# A nanobody against the bacterial toxin RelE

A phenylalanine projecting from a helix was the landmark of this site on the bacterial toxin RelE. Leucines lay beside it, bordered by charged side chains and the edge of a strand. The binder was a 120-residue nanobody.

Target sequence: MYELILSPDAEKALSKLQRSDRKLFKQIASAIDQLAGDPFLGKPLVENLKGFHSYRVRDYRILYEIENKFLRVLILQIQHRKEVYR

Starting nanobody: QVQLQESGGGLVQAGGSLRLSCAASGSTFRFSSAGWYRQAPGKEREQVAGIFFRSIIDYADSVKGRFTISRDNDTVYLQMNSLKPEDTAVYYCAATRGRFSLSFDGYDYWGQGTQVTVSS

A model of the two together, with the target as the first chain:
């Protein structure tokens, strides 16, 4: 089980989401807890984002980094995905 | 081993207020997320409020606008205003480290509970 660390940006996004769409907030928070159990569920990113991972929840993505030496998952950003890039 | 201890429960008239406190034993313990749960007789335990990491807060619909969760270092509070008889329950403090914990089975530490009784 990995320890979760949330960036200030991720906390701000989740607080905003909790106020605007509580059901989706719960879905994303549940996904974040799943990543603490298995952080390799998300897709590793490449090129200028090498070393980071992405996990999809509905129209949102969770950008995160795995600190395997310390058994920590750093939740960096939670952002709406644009439909045009499917 | 960390133990949580609730205080501040009691009997209060409808429309009144109570402030619950929850402290962890072992003064160096730091939790990432904490919450208040309640259980009335014949009902299932339900979340009342959660405070997650530094600033993410969530309330049950039945208490929004009346209850306020807060934290001060290793102490968690629940300010309960405009109390109703329906708020009568045993209130439990829960905490965890390194998790969101949106359900009661995601919390690692629990208090013994404090009775809140709201008379009409």
């Amino acid at each position: 089980m990995y320890e979760l660390i949330l960036s200030p940006d991720a906390e701000k996004a989740l607080s905003k989401l909790q106020r605007s769409d509580r059901k989706l907030f719960k879905q994303i928070a549940s996904a974040i807890d799943q990543l603490a159990g298995d952080p390799f569920l998300g897709k590793p990113l490449v090129e200028n984002l090498k070393g980071f991972h992405s996990y999809r929840v509905r129209d949102y993505r969770i950008l995160y980094e795995i600190e395997n030496k310390f058994l920590r998952v750093l939740i960096l950003q939670i952002q709406h995905r644009k439909e045009v890039y499917r | 081993q960390v133990q949580l201890q609730e205080s501040g429960g009691g009997l209060v008239q409808a429309g009144g207020s109570l402030r619950l406190s929850c402290a962890a034993s072992g003064s160096t313990f730091r939790f990432s997320s904490a919450g208040w749960y309640r259980q009335a007789p014949g009902k299932e335990r339900e979340q009342v409020a959660g405070i997650f990491f530094r600033s993410i807060i969530d309330y049950a619909d039945s208490v929004k606008g009346r209850f306020t969760i807060s934290r001060d270092n290793d102490t968690v509070y629940l300010q309960m205003n405009s109390l109703k008889p329906e708020d009568t329950a045993v209130y439990y403090c829960a905490a965890t480290r390194g998790r969101f914990s949106l359900s009661f089975d995601g919390y690692d530490y629990w208090g013994q509970g404090t009775q809140v009784t709201v008379s009409s």

All structures were computed, and it was calculation, not measurement, that decided whether a change strengthened, weakened or maintained binding. Each mutant was made from the running best and compared with it. Numbering was sequential along each chain, not by an antibody scheme; residues numbered up to 36 below belonged to RelE, and those from 47 onward to the nanobody.

## The hydrophobic patch

The first swap was I56W, in CDR2, where the isoleucine rested against RelE's E11, L14 and F25. The mutant was far inferior by the score. No reliable binding pose emerged, probably because the broad indole ring could not fit where isoleucine had.

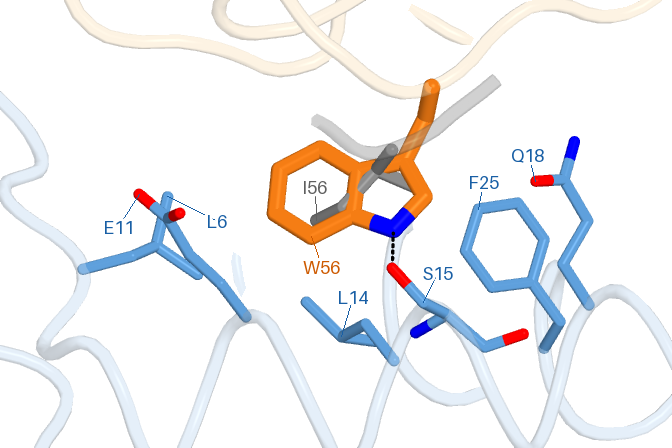
I56W near RelE's E11, L14 and F25, with the old side chain gray, the new one orange and target residues blue. In every panel, a dashed line is a polar contact in that particular model; the text follows the consensus of the predictions, so the two can differ.

The next mutant combined I56F at that same spot with I57T, where the isoleucine grazed RelE's Q18, and L102A, where the CDR3 leucine lay on K26 and A29. It too proved far inferior. The model could not place it with confidence, and a second aromatic ring at 56 was a plausible, though unisolated, cause.

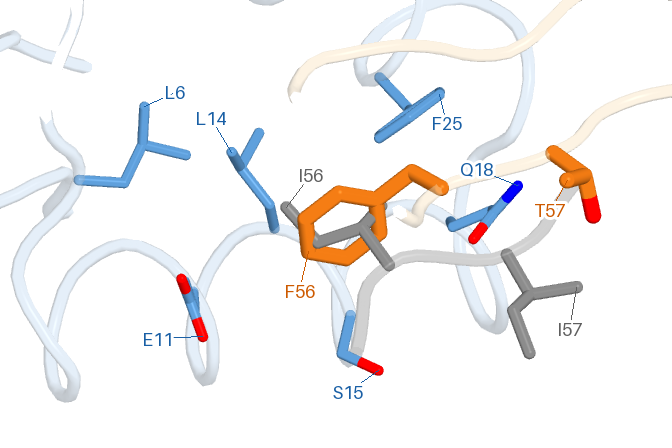
I56F and I57T near RelE's E11, L14, Q18 and F25.

Y59R, R99F, F100S and L102I came together. The backbone of Y59 had hydrogen-bonded to RelE's R22, R99 had touched M1, and L102 had met K26 and A29, while F100 had spread across L6, L14, F25, A29 and I32. The score marked this mutant as greatly inferior. Its pose was uncertain; putting a small polar serine on so hydrophobic a surface seemed the likeliest of the four problems.

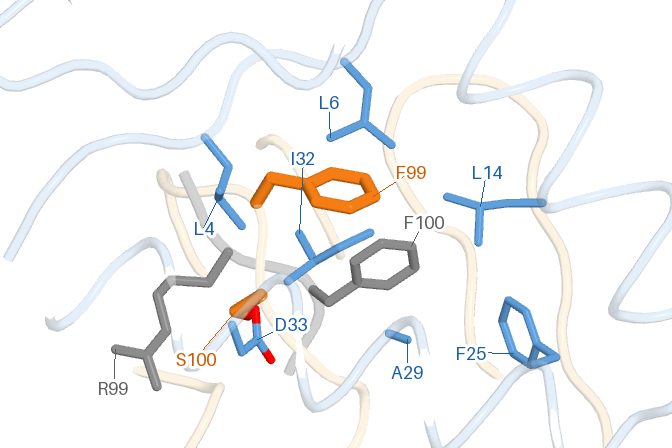
F100S and R99F, laid onto the earlier design's pose, near RelE's L6, L14, F25, A29 and I32.

## The helix bearing F25 and K26

L102A was then tested alone, trimming the leucine that covered RelE's K26 and A29. This mutant was superior by the score and became the running best. The alanine touched the target's F25, as did the nanobody's F52, and D58 gained a salt bridge to K26, although F100 lost L6. The smaller side chain may have let the loops settle differently against the helix.

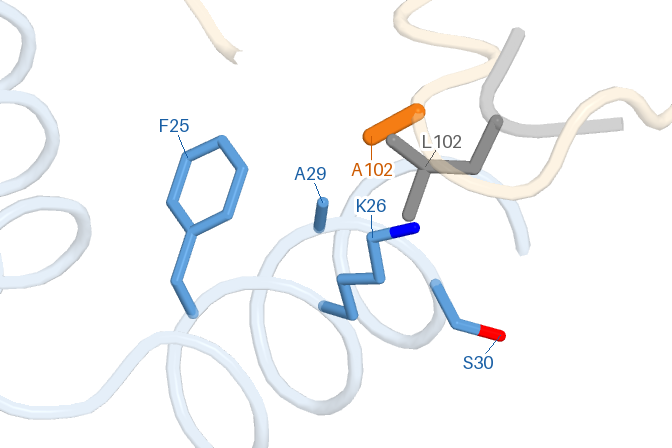
L102A beside RelE's F25, K26, A29 and S30.

F52L replaced the CDR2 ring that now leaned on RelE's F25. By the score, the result was far inferior. No dependable pose was found, suggesting that leucine could not supply the ring's contact with F25 or its support of the surrounding loops.

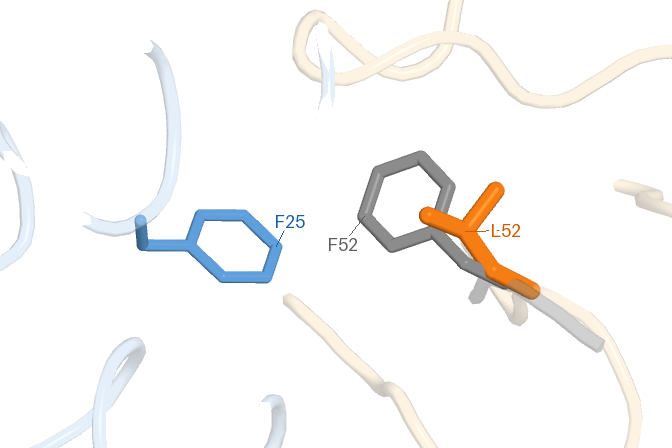
F52L beside RelE's F25.

Four CDR3 swaps followed: F100I, S101A, A102P and S103D. F100 had contacted RelE's L14, F25, A29 and I32, the backbone of S101 had bonded to D33, A102 had met F25, and S103 had brushed K26. The mutant came out superior, and all four swaps entered the running best. I100 lay on L6, A29 and I32, A101 kept the backbone bond, and P102 sat against K26, A29 and S30. D103 formed a salt bridge with K26, and framework Q47 reached R22. Proline may have stiffened the loop while aspartate complemented the lysine, but their contributions could not be separated.

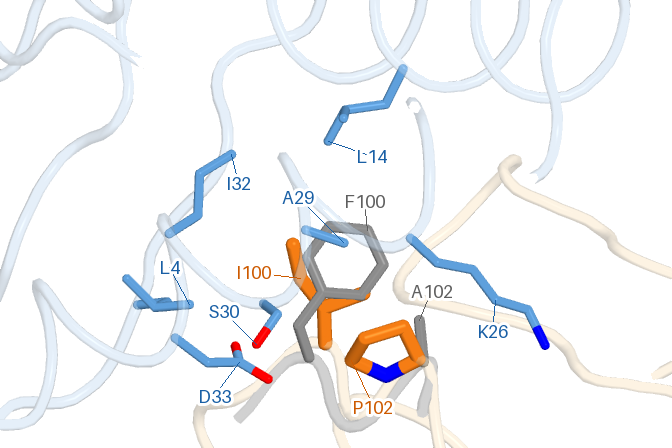
F100I and A102P near RelE's L14, K26, A29, S30 and I32.

## The charged border

R54S removed a CDR2 arginine that formed both a salt bridge and a backbone hydrogen bond with RelE's E11. The score was essentially unchanged, and the swap was not kept. Serine preserved the backbone bond and offered its hydroxyl to E11, apparently an adequate substitute for the charge pair.

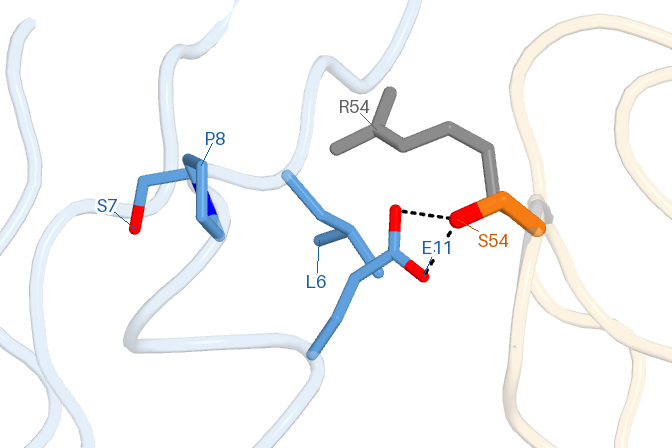
R54S near RelE's L6, S7, P8 and E11.

In CDR3, P102L, D103S and F104L altered the proline on RelE's K26, A29 and S30, the aspartate paired with K26, and a phenylalanine with no steady target contact. This combination was inferior by the score. L102 touched F25, K26 and A29, but neither S103 nor L104 held the target, and Q47 lost its bonds to R22 and K26. Giving up the salt bridge and the proline's rigidity could both have mattered.

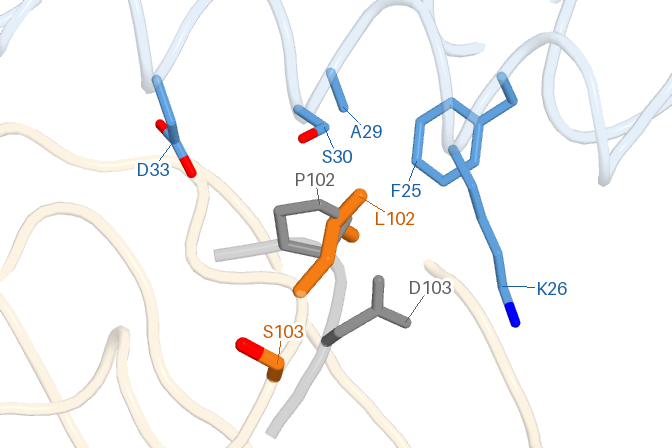
P102L and D103S near RelE's F25, K26, A29 and S30.

F53W, R54L and D58E changed three CDR2 contacts. F53 had rested on RelE's L4 and L6, R54 had held E11, and D58 had bonded to Q18 and paired with R22. The mutant ranked as far inferior. W53 added a bond to E11 and E58 paired with R22 and K26, yet L54 lost its hold on the target, the nanobody's S55 stopped bonding to E11, and the side-chain bond from 58 to Q18 disappeared. The new contacts apparently did not repay the disrupted polar network.

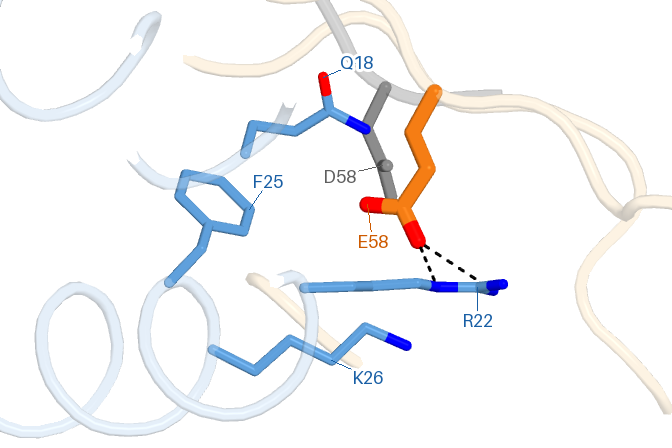
D58E among RelE's Q18, R22, F25 and K26.

## The strand edge and E11

G98K put a long side chain on the CDR3 glycine whose backbone paired with that of RelE's L4. The score judged it far inferior. No convincing complex was modelled. Glycine allows close approach and unusual backbone angles, either of which this pairing may have required.

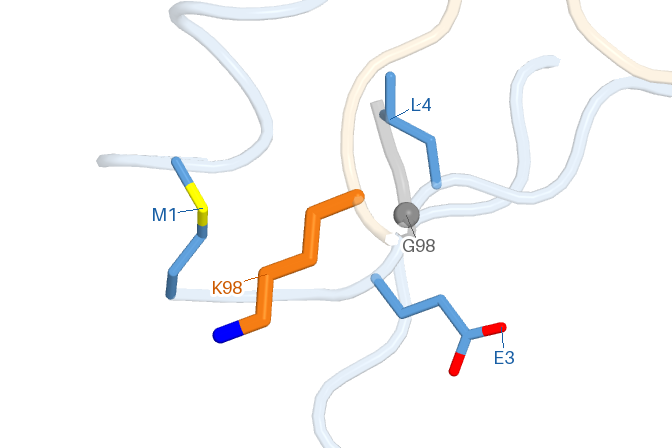
G98K, laid onto the earlier design's pose, near RelE's M1, E3 and L4.

R54S returned with T96V and F104E. R54 had been paired with RelE's E11, whereas neither CDR3 residue had a lasting target contact. Superior by the score, this mutant became the running best with all three swaps. S54 bonded to E11, V96 and E104 stayed off the target, and the nanobody's R97 gained a salt bridge to E3 on the strand. Since R54S alone had been neutral, the other swaps may have helped indirectly by repositioning CDR3.

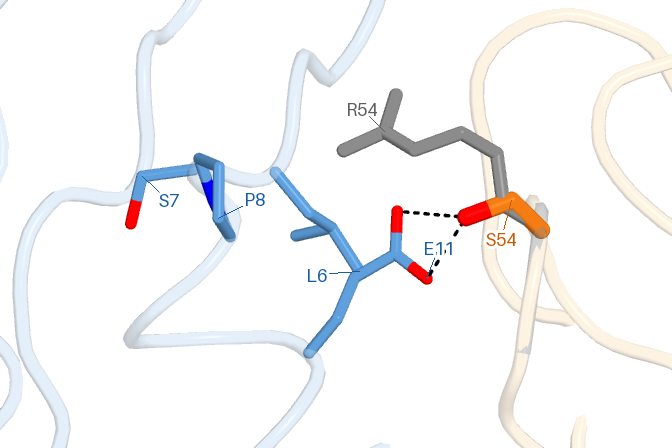
R54S near RelE's L6, P8 and E11.

## The surface around Q18 and R22

F53L, I56L, D58S and Y59L reworked CDR2. F53 had covered RelE's L4, L6 and E11, and I56 had met E11, L14 and F25. D58 had linked Q18, R22 and K26, and the backbone of Y59 had bonded to R22. The outcome was far inferior by the score. L53 retained only L6, L56 traded E11 for S15, and S58 and L59 scarcely reached the target. Both salt bridges from 58 vanished, as did F52's contact with F25, so the damage was probably shared.

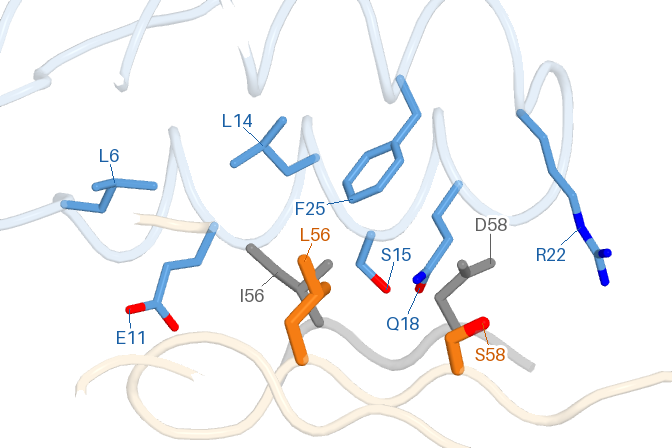
I56L and D58S near RelE's L14, S15, Q18, R22 and F25.

F53H, D58Y, R97Y and P102N spanned both loops. They replaced the ring on RelE's L4 and L6, the acid at R22 and K26, the arginine at E3, and the proline against the helix. This mutant was also markedly inferior. It yielded no trustworthy pose, perhaps because salt bridges and nonpolar contacts were removed at once.

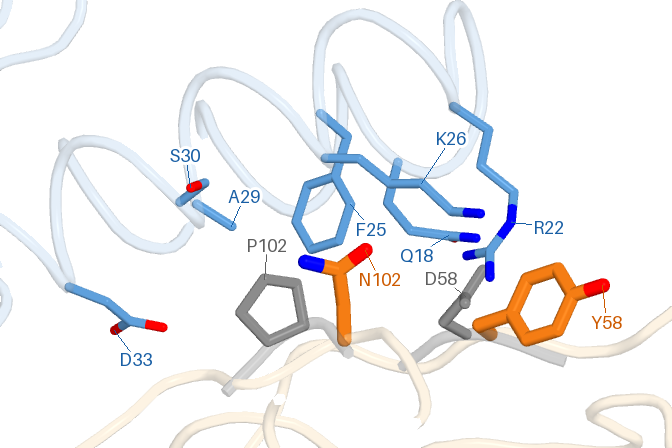
P102N and D58Y near RelE's Q18, R22, K26, A29 and S30.

Y59W enlarged a residue that held RelE's R22 through its backbone. The score hardly moved, and the running best stayed as it was. W59 made the same bond and D58 added a contact with F25. The side chain at 59 seemed to contribute little directly.

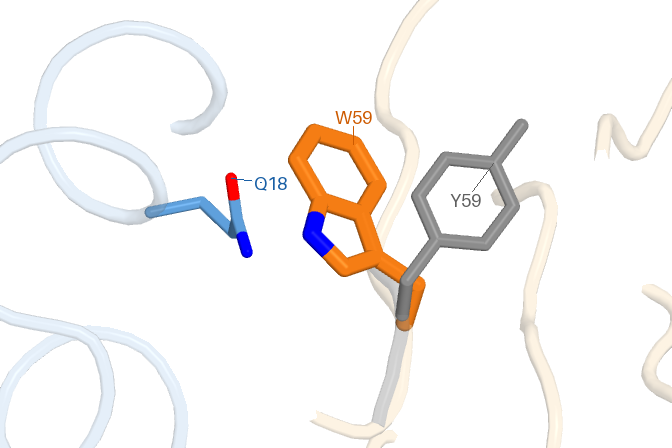
Y59W with RelE's Q18.

I57M, D58N and G98Y changed the isoleucine skimming RelE's Q18, the aspartate bridging R22 and K26, and the glycine paired with L4. By the score, the trio was far inferior. M57 and N58 only brushed Q18, while Y98 lay on M1 and E3 without the backbone bond to L4. Losing the charge or the strand pairing could each have explained the drop, the latter echoing G98K.

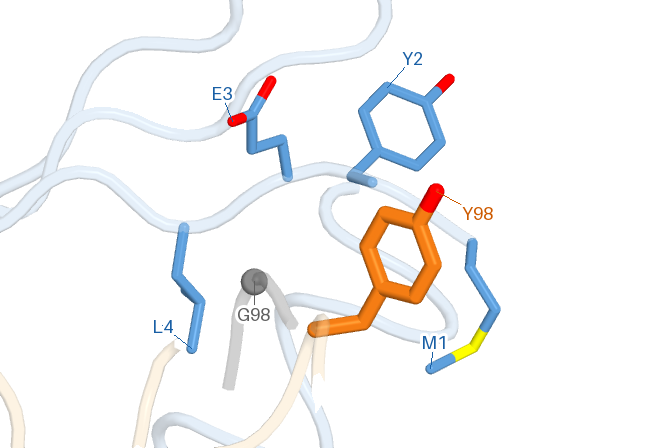
G98Y beside RelE's M1, Y2, E3 and L4.

## The flanks of the hydrophobic patch

F52Y, S54R, A101S and P102I were made together. F52 had touched RelE's F25, S54 had bonded to E11, the backbone of A101 had held D33, and P102 had rested on K26, A29 and S30. The mutant scored as inferior. Y52 and S101 kept those contacts, but R54 held E11 only by its backbone, I102 exchanged S30 for F25, and Q47 lost both its bonds. As with P102L, a larger side chain replacing proline may have shifted the loop, though neither swap was tested alone.

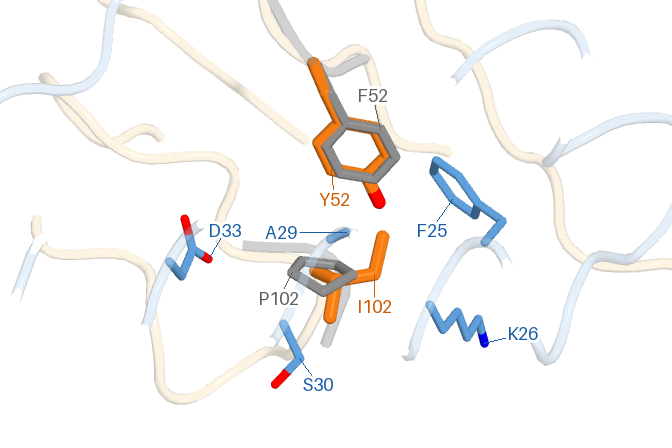
P102I and F52Y near RelE's F25, K26, A29 and S30.

F53Y, I57S and Y59L altered the ring on RelE's L4, L6 and E11, the light contact with Q18, and the residue whose backbone held R22. This mutant was level with the running best by the score and was not adopted. Y53 stayed on both leucines and bonded to the backbone of L4, and the backbone of S57 bonded to Q18. These gains may have offset the loss of the bond from 59 to R22 and of R97's salt bridge to E3.

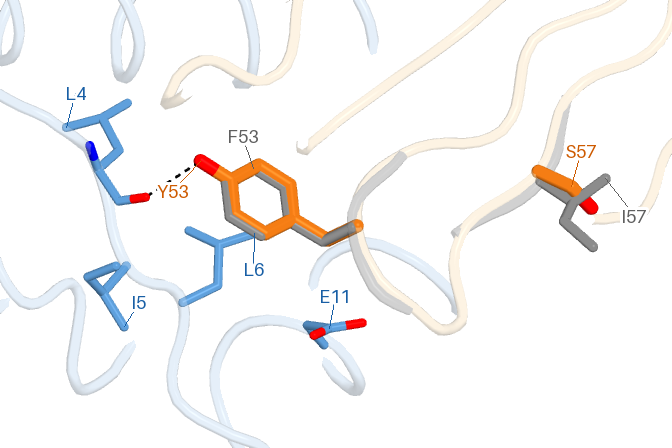
F53Y and I57S with RelE's L4, I5, L6 and E11.

S54N exchanged the serine bonded to RelE's E11 for another small polar residue. The score was about the same, so serine remained. Asparagine made both backbone and side-chain bonds to E11, suggesting that several hydrogen-bond donors could serve here.

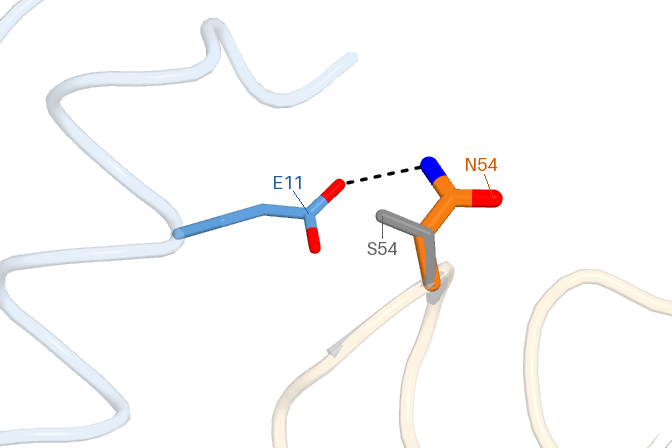
S54N beside RelE's E11.

## The assembled interface

The best design overall carried R54S, T96V, F100I, S101A, L102P, S103D and F104E. It was far superior to the start by the score, and its interface was predicted with confidence.

Final nanobody: QVQLQESGGGLVQAGGSLRLSCAASGSTFRFSSAGWYRQAPGKEREQVAGIFFSSIIDYADSVKGRFTISRDNDTVYLQMNSLKPEDTAVYYCAAVRGRIAPDEDGYDYWGQGTQVTVSS

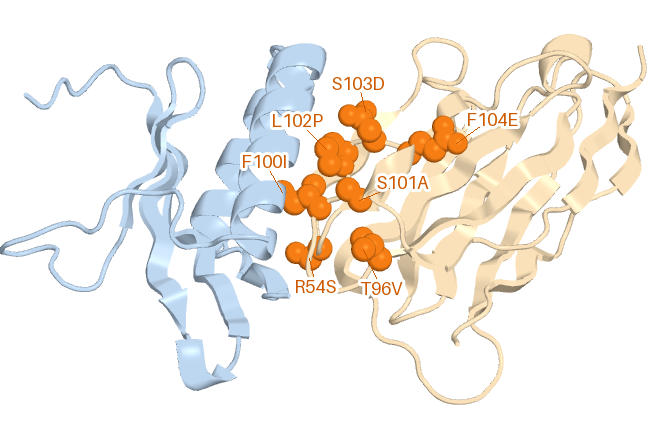
The whole final complex, with RelE pale blue, the nanobody pale orange and side chains that differ from the start as orange spheres.

## What RelE wanted from a binder

The predictions favored a closely fitted hydrophobic center: the nanobody's F52 on RelE's F25, I56 on L14 and F25, phenylalanine or tyrosine at 53 on L4 and L6, and a hydrophobic residue such as I100 on L6, A29 and I32. A compact residue at 102, proline in the best design, suited the helix, and glycine at 98 paired with the target's strand.

Around that center, they favored aspartates at 58 and 103 facing RelE's R22 and K26, and hydrogen-bond donors at 54 and 55 facing E11. R97 offered a useful but apparently replaceable link to E3, while positions 57 and 59 tolerated some variation.

The clearest things to avoid, each predicted to weaken binding on its own, were tryptophan at 56, leucine at 52 and lysine at 98. The predictions also went against replacing D58 or D103, putting leucine at 54 and putting serine at 100, although that evidence came only from combined swaps.